Our target is a DUF7660 domain-containing protein from Bacteroidota: MVNQLYELKVTDRMSFIKFLDLLHQDLLEQPETWENKTLSDFLEALAAYTKDIQGYYDNTDANVDAEKAAWSTFADIFKGAKIYE

The starting antibody Fv, with heavy (HC) and light (LC) chains each numbered sequentially: VH: QVQLVESGGGVVRPGRSLRLSCAASGFNFGLVWMNWVRQAPGKGLEWVAYIGPLLIIIYYRDSVKGRFTISRDDSKNTLYLQMNSLRTEDTAVYYCARRISKNDDISVQGGGLDVWGLGTTVTVSS VL: DIVMTQSPLSLSVTPGEPASISCRSSQSADDSSRRNGVDWYLQKPGHSPQLLIYLDSNRASGVPDRFSGSGSGTEYTLKISRVEAEDVGVYYCMQKEGLQRTFGQGTKLEIK

Predicted structure:
């Protein structure tokens, strides 16, 4: 099955709200897919992945500058923090 | 029994392509990070690439970036490495390896490559 | 890129004696118990590598307690309190720093 959380294009405030709803539902329904499922673990992972995400964009030729705030970059950071260790 | 089995190695000329496979069993493959590590004849270990669950994060060593593509098919419990534009310096035994996940109720942080396959040999020569 | 330098490159040890292997990274890593650190691997002759220690000091399942790891910043050490014949092989450190993964060049351990 295709997971709507990973297919949603996040480009504005409204799509970011939808993204956060999907992310929350993913934790409730599939907690076994989360390595960072406590608030403390997730916040630590958010900080770590925010620090490192430019390396990911450069390595995969995504042509994204993480210094420029964008709804899509925030969504990418949140998705990564689910599993980043 | 947790197991990883690589296949798809062979002898090819420079500039050609190979696709390696790693068949996983005995654990929930879709939940774990997977890695490729290689070892040239008589040399040390060299990390090549990793891929996270659900394709969220992928990362390559610089020397293979743009030529190699790591992928996974969770429905087949299989990790792949597509190797294009092969060079003689890519000659090595290629291992797949999984990372420890804290989701397996280990009392420690995740990390470390705890299960390795036996390797598949890639030889790039004229 | 981070370079991990192991020393010594080879080591010959009398059975029952201790051994110590160092890794030095080319950059100081910000320590995080869950993200950055050094793993240690043993590759016995003719075998795939096996994990000994992960994230500096965590012993992998089934690894005897005569193996221990320590270190921080740029300096990391694997210690074997009493070397046994089964410990023969090549030891590798690997640094995990953010997204990067880098092996040291290896240390061959032999029995005298």
């Amino acid at each position: 099955m295709v997971n709507q959380l990973y297919e949603l294009k996040v480009t504005d405030r409204m799509s970011f709200i939808k993204f956060l709803d999907l992310l929350h539902q993913d934790l409730l329904e599939q907690p076994e897919t989360w390595e960072n499922k406590t608030l403390s673990d997730f916040l630590e992972a958010l900080a770590a992945y925010t620090k490192d995400i430019q390396g990911y964009y450069d390595n995969t030729d995504a042509n994204v500058d993480a210094e420029k705030a964008a709804w899509s970059t925030f969504a990418d950071i949140f998705k990564g923090a689910k599993i980043y260790e | 029994q947790v197991q990883l089995v690589e296949s798809g190695g062979g002898v090819v000329r420079p500039g050609r392509s190979l696709r390696l496979s790693c068949a996983a069993s005995g654990f929930n493959f879709g939940l774990v990070w997977m890695n490729w590590v290689r070892q040239a004849p008589g040399k040390g270990l060299e990390w090549v690439a990793y891929i996270g669950p659900l394709l969220i994060i992928i990362y390559y060593r610089d020397s293979v970036k743009g030529r190699f593509t790591i992928s996974r098919d969770d429905s087949k419990n299989t990790l792949y490495l597509q190797m294009n534009s092969l060079r003689t310096e890519d000659t090595a035994v290629y291992y797949c390896a999984r990372r420890i996940s804290k989701n397996d109720d280990i009392s420690v942080q995740g990390g470390g490559l705890d299960v390795w396959g036996l390797g598949t040999t890639v030889t790039v020569s004229s | 890129d981070i370079v991990m330098t192991q020393s010594p490159l080879s080591l010959s040890v009398t059975p029952g004696e201790p051994a110590s292997i160092s890794c030095r990274s080319s950059q100081s890593a910000d320590d995080s118990s869950r993200r950055n650190g050094v793993d240690w691997y043993l590759q016995k002759p003719g075998h795939s590598p096996q994990l000994l220690i992960y994230l500096d000091s965590n012993r992998a399942s089934g690894v005897p307690d005569r193996f221990s790891g320590s270190g921080s910043g740029t300096e990391y050490t694997l210690k074997i309190s009493r070397v046994e014949a089964e410990d023969v092989g090549v030891y590798y450190c690997m640094q995990k720093e953010g997204l990067q993964r880098t092996f040291g060049q290896g240390t061959k351990l032999e029995i005298k």

All structures and binding effects here were predicted by computation rather than measured.

## Mutant 1

For the HC W33K plus LC R34I variant, predicted affinity declined sharply. In CDR-H1, lysine kept tryptophan's hydrogen bond to the target's I83 backbone and added a salt bridge to E85, but lost Y84. In CDR-L1, isoleucine gave up arginine's bonds to target N36, D41 and E44, plausibly leaving that acidic patch short of a partner. Either change could have been responsible, and the start remained the running best.

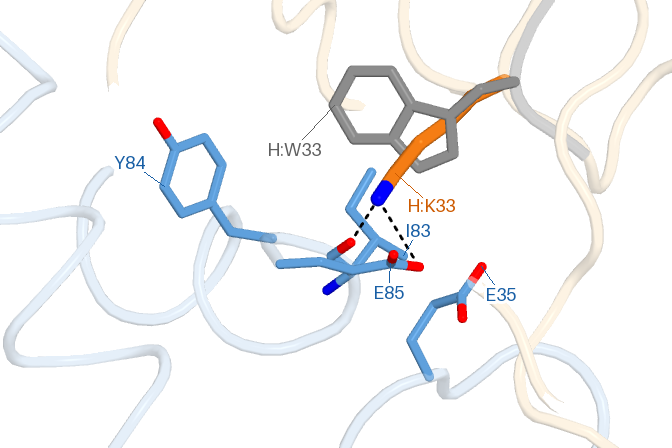
HC W33K, old side chain gray and new orange, with target I83, Y84 and E85 in blue. The close-ups each come from a single predicted structure, whose polar contacts are dashed; the text goes by what most predictions agree on, which may be fewer bonds.

## Mutant 2

Swapped into the running best, HC L54E and LC R35Y boosted predicted binding. The CDR-H2 glutamate still lay against target Y6, but could also hydrogen-bond to it and pair with the positive K82. The tyrosine kept arginine's contacts with target A45, A48, Y84 and E85, and added E44. We can't divide the credit, and both were carried forward.

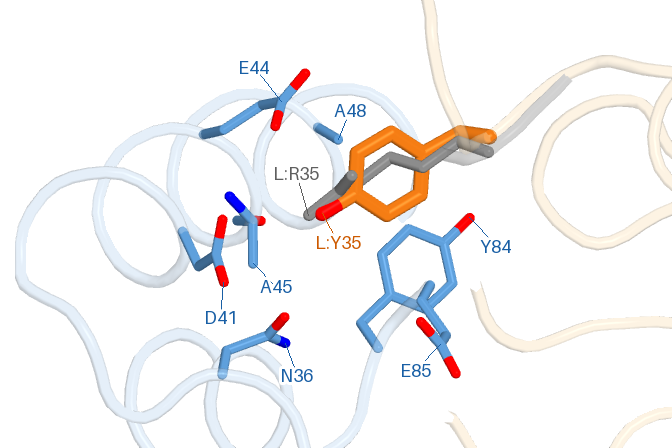
LC R35Y with target E44, A45, A48, Y84 and E85.

## Mutant 3

Compared with the running best, the binder carrying HC G110K and LC L99F showed a large loss of predicted affinity. In CDR-L3, leucine had nestled against target D52, G55, Y56 and Y84; phenylalanine traded G55 for Y49. In CDR-H3, lysine pressed against target E85, which glycine had only grazed. Perhaps one site or both lacked room, and neither change was kept.

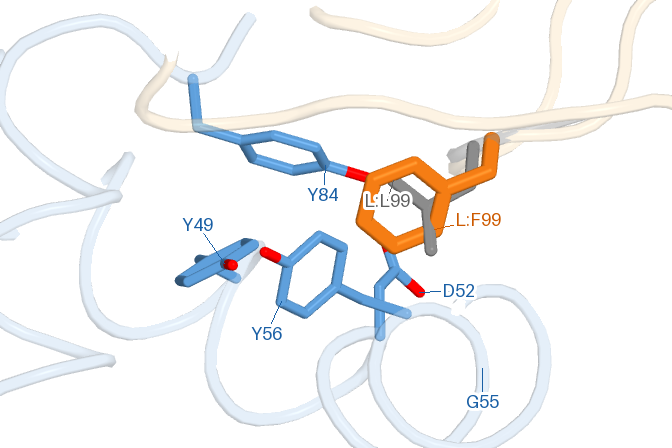
LC L99F with target Y49, D52, G55, Y56 and Y84.

## Mutant 4

When LC R34T/L99F was applied, computed binding went down steeply. Threonine hydrogen-bonded to target E44, but could not replace arginine's salt bridge and lost N36 and D41. This time the phenylalanine retained only target G55, suggesting that the rigid ring fitted leucine's site poorly. The running best stood.

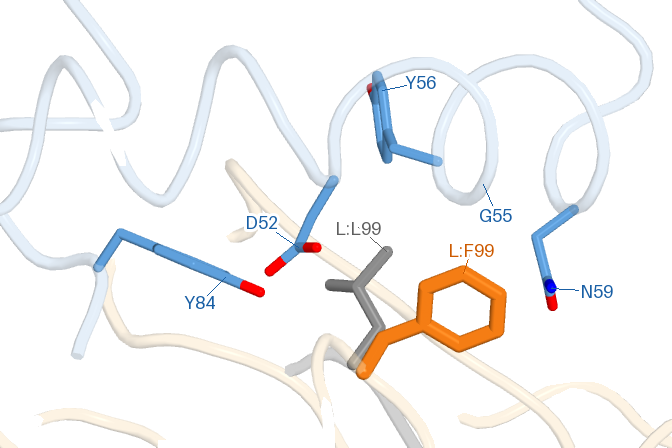
LC L99F with target D52, G55, Y56 and Y84.

## Mutant 5

With HC V32R/G52S in place, the binder was predicted to outbind the running best. HC position 32 made no lasting target contact before or after, and the new CDR-H2 serine merely brushed target I83. Elsewhere, the HC K102 backbone gained a hydrogen bond to target E35. These contacts explain little, but both changes were carried forward.

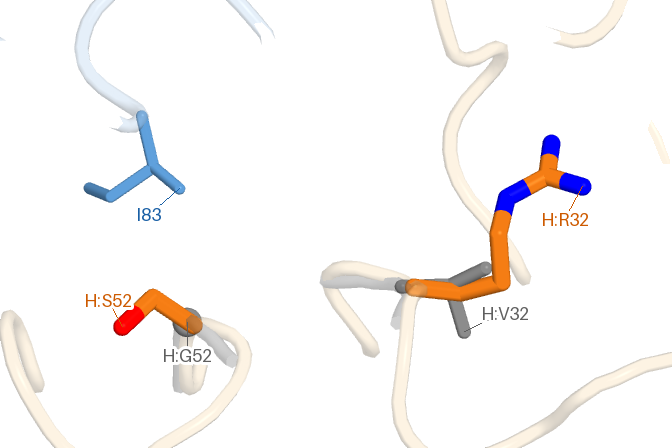
HC V32R/G52S with target I83.

## Mutant 6

For the HC L31H plus LC S33F variant, predicted affinity held about steady. Histidine rested against target E32 and T33, just as leucine had. Phenylalanine reached the helical target alanines A47 and A48, where serine had only skimmed E44. Notice that extra nonpolar contact brought the pair no clear benefit; neither change was kept.

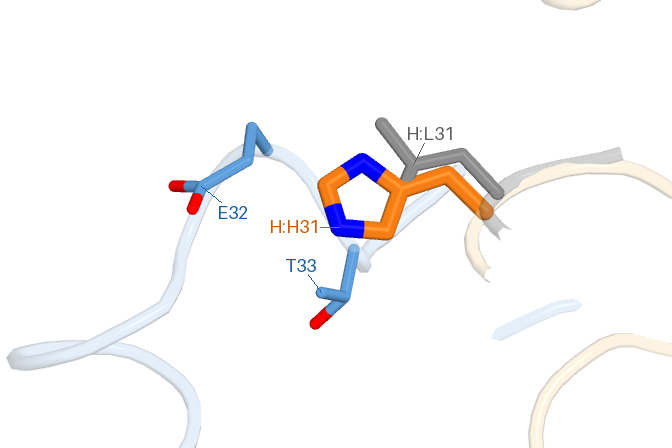
HC L31H with target E32 and T33.

## Mutant 7

Introduced together, HC W33V/I56V/I58L and LC L99H impaired modelled binding. HC V33 could not supply tryptophan's hydrogen bond to target I83, and HC V56 lost its hold on I83 while reaching G80 and Y49. HC L58 drew closer to target Y56, N59 and T60. The histidine exchanged most of leucine's packing for hydrogen bonds to target D52 and Y84. New polar contacts may not have repaid the lost packing, and the set was dropped.

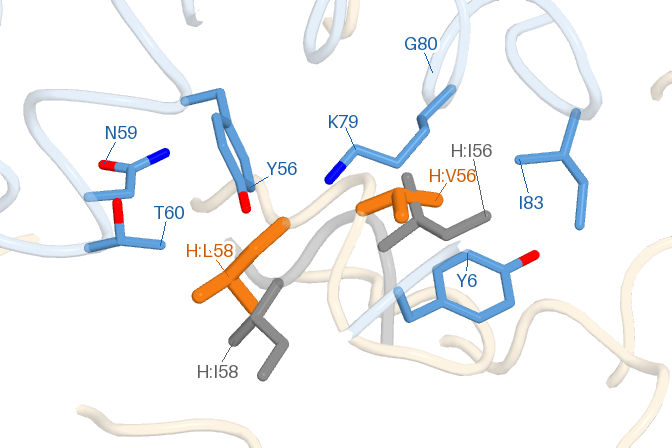
HC I56V/I58L with target Y6, Y56, N59, K79 and I83.

## Mutant 8

Against the running best, the binder carrying HC I57T and LC S32R lost predicted affinity. The isoleucine had sat among target Y49, Y56, I83 and Y84, whereas the smaller, polar threonine managed only a hydrogen bond to Y49. The arginine found no stable partner where serine had grazed target E44. Uncovering that hydrophobic cluster was the likelier cost. Neither change stayed.

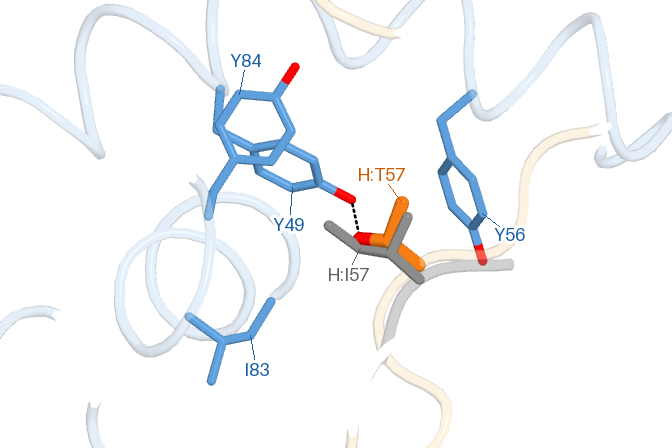
HC I57T with target Y49, Y56, I83 and Y84.

## Mutant 9

When HC S52G and LC Y35R restored the starting residues, predicted binding went down. Glycine gave up serine's faint contact with target I83. Arginine lost tyrosine's packing against target E85 and scarcely reached E44, so its charge apparently went unused. The serine and tyrosine remained in the running best.

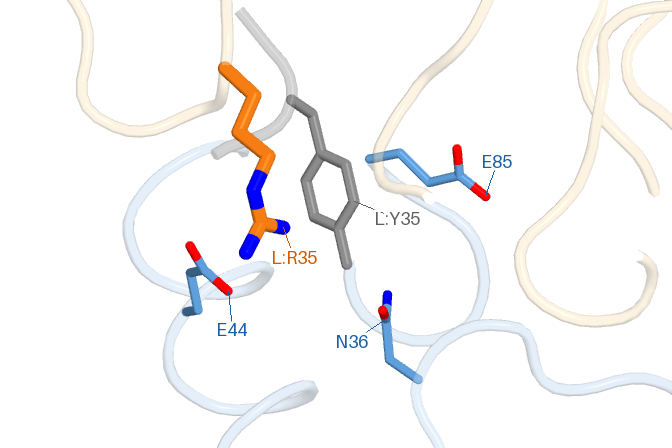
LC Y35R with target N36, E44 and E85.

## Mutant 10

With HC I56R and LC L99F in place, the binder was predicted to fall far short of the running best. Isoleucine had lain against target Y6, K79 and I83; arginine left that site, perhaps disfavored beside the positive lysine, and barely reached target Y56. Phenylalanine again traded target G55 for Y49. Both were discarded, with arginine's own share uncertain.

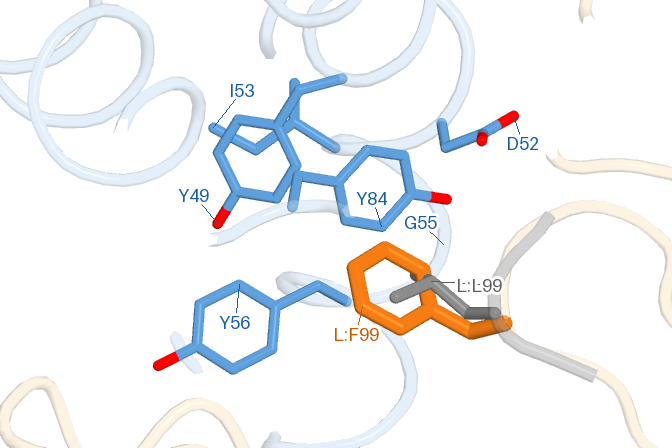
LC L99F with target Y49, D52, G55, Y56 and Y84.

## Mutant 11

For the HC L55S/N103H plus LC D31E/Y35R variant, predicted affinity improved. Here the arginine kept tyrosine's contact with target E85, formed a salt bridge to E44 and hydrogen-bonded to the Y84 backbone. HC position 55 and LC position 31 still had no steady partners, while histidine lost asparagine's hydrogen bonds to target E32, W34 and K37. The better-seated arginine may have helped, but mutant 9 warns us that its value probably depended on context. All four changes were carried forward.

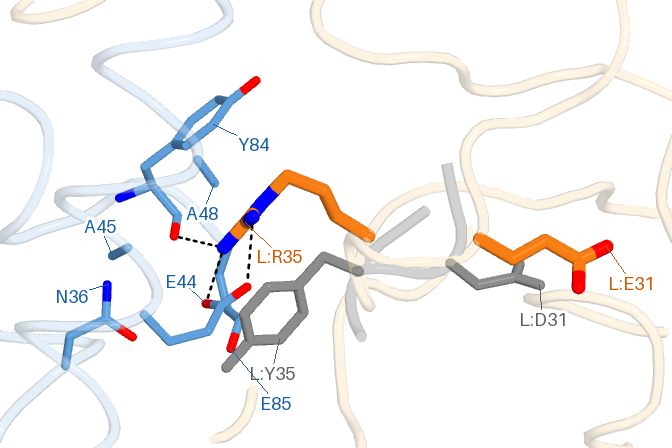
LC D31E/Y35R with target E44, Y84 and E85.

## Mutant 12

Swapped into the new running best, HC W33N and LC R35Y left predicted binding about the same. Asparagine surrendered tryptophan's contacts with target E35, I83 and Y84. Tyrosine lost the salt bridge to target E44 but spread along the helix at E44, A45 and A48. That packing may have offset the missing tryptophan. Neither change was adopted.

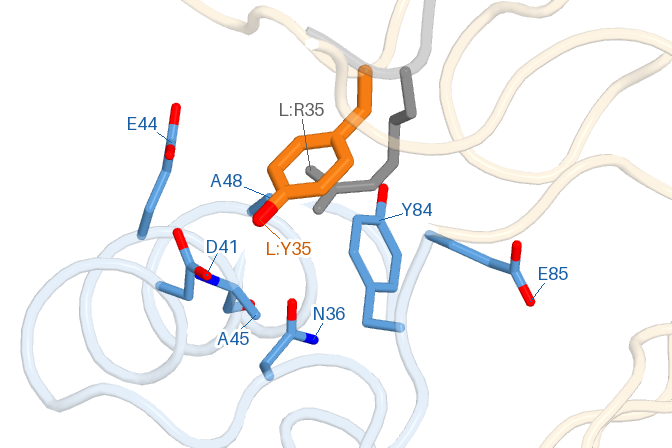
LC R35Y with target E44, A45, A48, Y84 and E85.

## Mutant 13

Relative to the running best, the binder carrying HC I57M/G110S showed lower computed affinity. Methionine met target Y49, I83 and Y84 as isoleucine had, and serine gained a backbone hydrogen bond to target E85. Those contacts don't explain the decline, although HC K102 did lose its bonds to target E35 and D41. The pair was set aside.

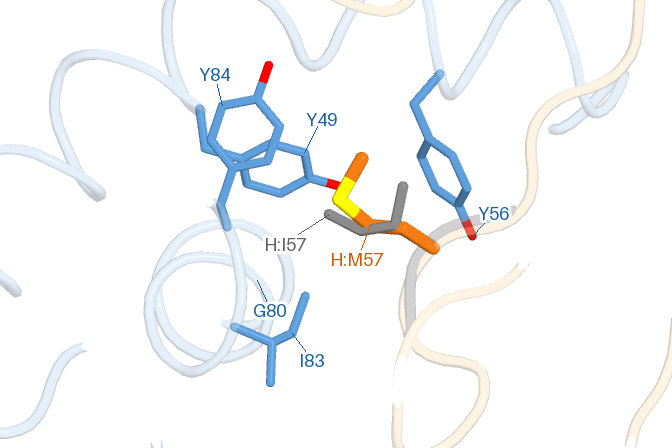
HC I57M with target Y49, I83 and Y84.

## Mutant 14

When HC W33M and LC L99F were applied, predicted binding plunged. Methionine kept none of tryptophan's hydrogen bonding or packing at target E35, I83 and Y84. Phenylalanine retained all of leucine's partners and added target Y49, so touching the same residues may not have meant fitting them equally well. Neither was kept.

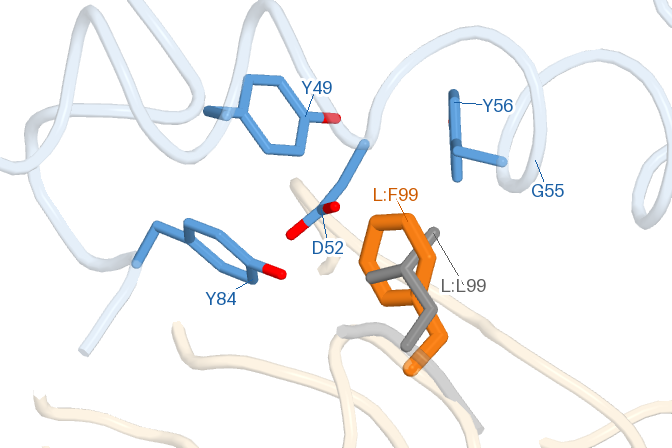
LC L99F with target Y49, D52, G55, Y56 and Y84.

## Mutant 15

With HC Q109R and LC R34G in place, the binder was predicted to roughly match the running best. Glycine removed the salt bridges to target D41 and E44, but the new CDR-H3 arginine paired with E44, where glutamine had made no lasting contact. One loop's positive charge may have stood in for another's. The running best was unchanged.

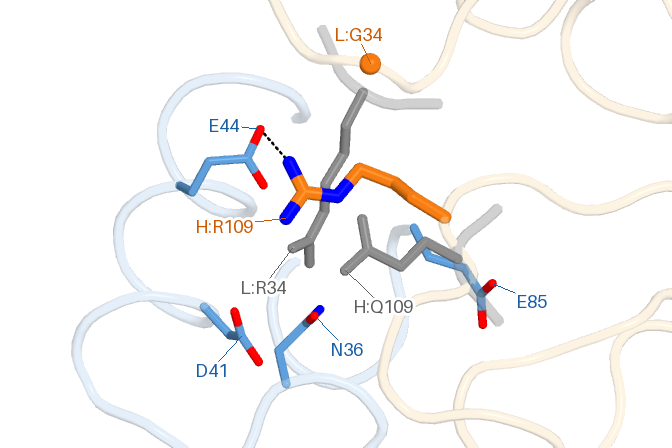
HC Q109R and LC R34G with target N36, D41 and E44.

## Mutant 16

For the LC S33G/L99I variant, predicted affinity declined. Isoleucine kept target D52, G55 and Y56 but lost Y84, suggesting that branching mattered as well as size. Glycine gave up only a glancing contact with target A48, though nearby LC R35 lost its salt bridge to target E44. Both changes were dropped.

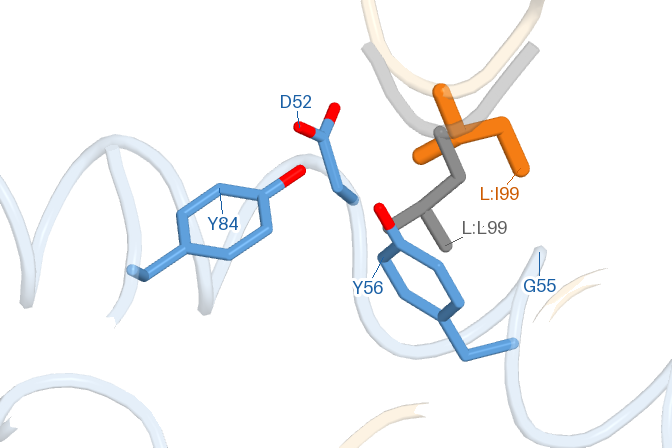
LC L99I with target D52, G55, Y56 and Y84.

## Mutant 17

Introduced into the running best, HC P53L/I56F impaired predicted binding. Leucine kept proline's contact with target I83 and added T33. Phenylalanine kept target Y6 and K79 and reached D76 and G80, but lost I83, as did HC S52. Extra bulk, or the loss of proline's rigidity, may have unseated CDR-H2. Neither change was retained.

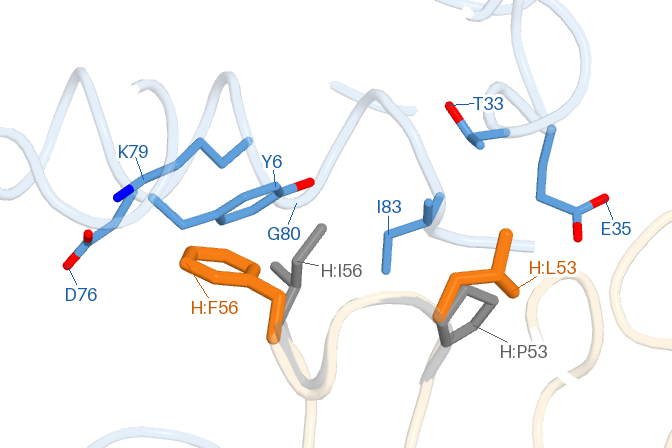
HC P53L/I56F with target Y6, T33, K79, G80 and I83.

## The overall best and what the target wants

The best design was mutant 11, predicted to bind far better than the start. It carried HC V32R/G52S/L54E/L55S/N103H and LC D31E: VH: QVQLVESGGGVVRPGRSLRLSCAASGFNFGLRWMNWVRQAPGKGLEWVAYISPESIIIYYRDSVKGRFTISRDDSKNTLYLQMNSLRTEDTAVYYCARRISKHDDISVQGGGLDVWGLGTTVTVSS VL: DIVMTQSPLSLSVTPGEPASISCRSSQSADESSRRNGVDWYLQKPGHSPQLLIYLDSNRASGVPDRFSGSGSGTEYTLKISRVEAEDVGVYYCMQKEGLQRTFGQGTKLEIK

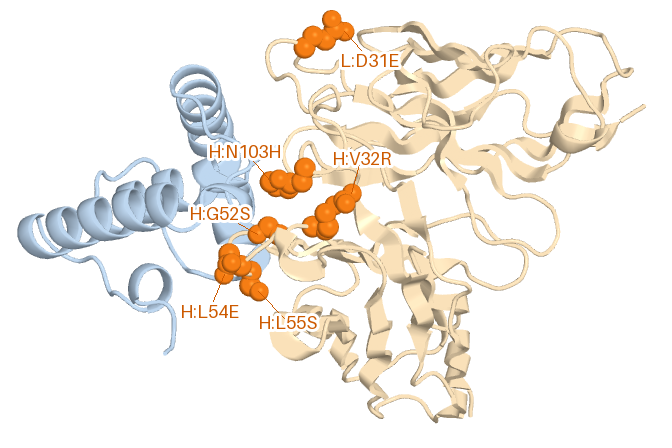
The final complex, target pale blue and binder pale orange, with side chains that differ from the start as orange spheres.

So what did the predictions favor? First, hydrophobic cover for target Y6, Y49, I83 and Y84, supplied by HC P53, I56 and I57. HC W33 added both a broad ring and hydrogen bonding there, though one mutant held level without it.

Second, leucine at LC position 99, against target D52, G55, Y56 and Y84. Every mutant replacing it fared worse, and every one with phenylalanine far worse.

Third, positive charge facing target E35, D41 and E44, from HC R99 and K102 and LC R34 and R35. This region seemed more forgiving: tyrosine also served at LC position 35, and HC R109 may have substituted for LC R34.

The predictions argued against changing the shape of LC L99, putting bulky or charged residues at HC position 56, making HC position 57 small and polar, or removing LC R34 without replacing its charge. Because changes always came in groups, each of these preferences remains an inference.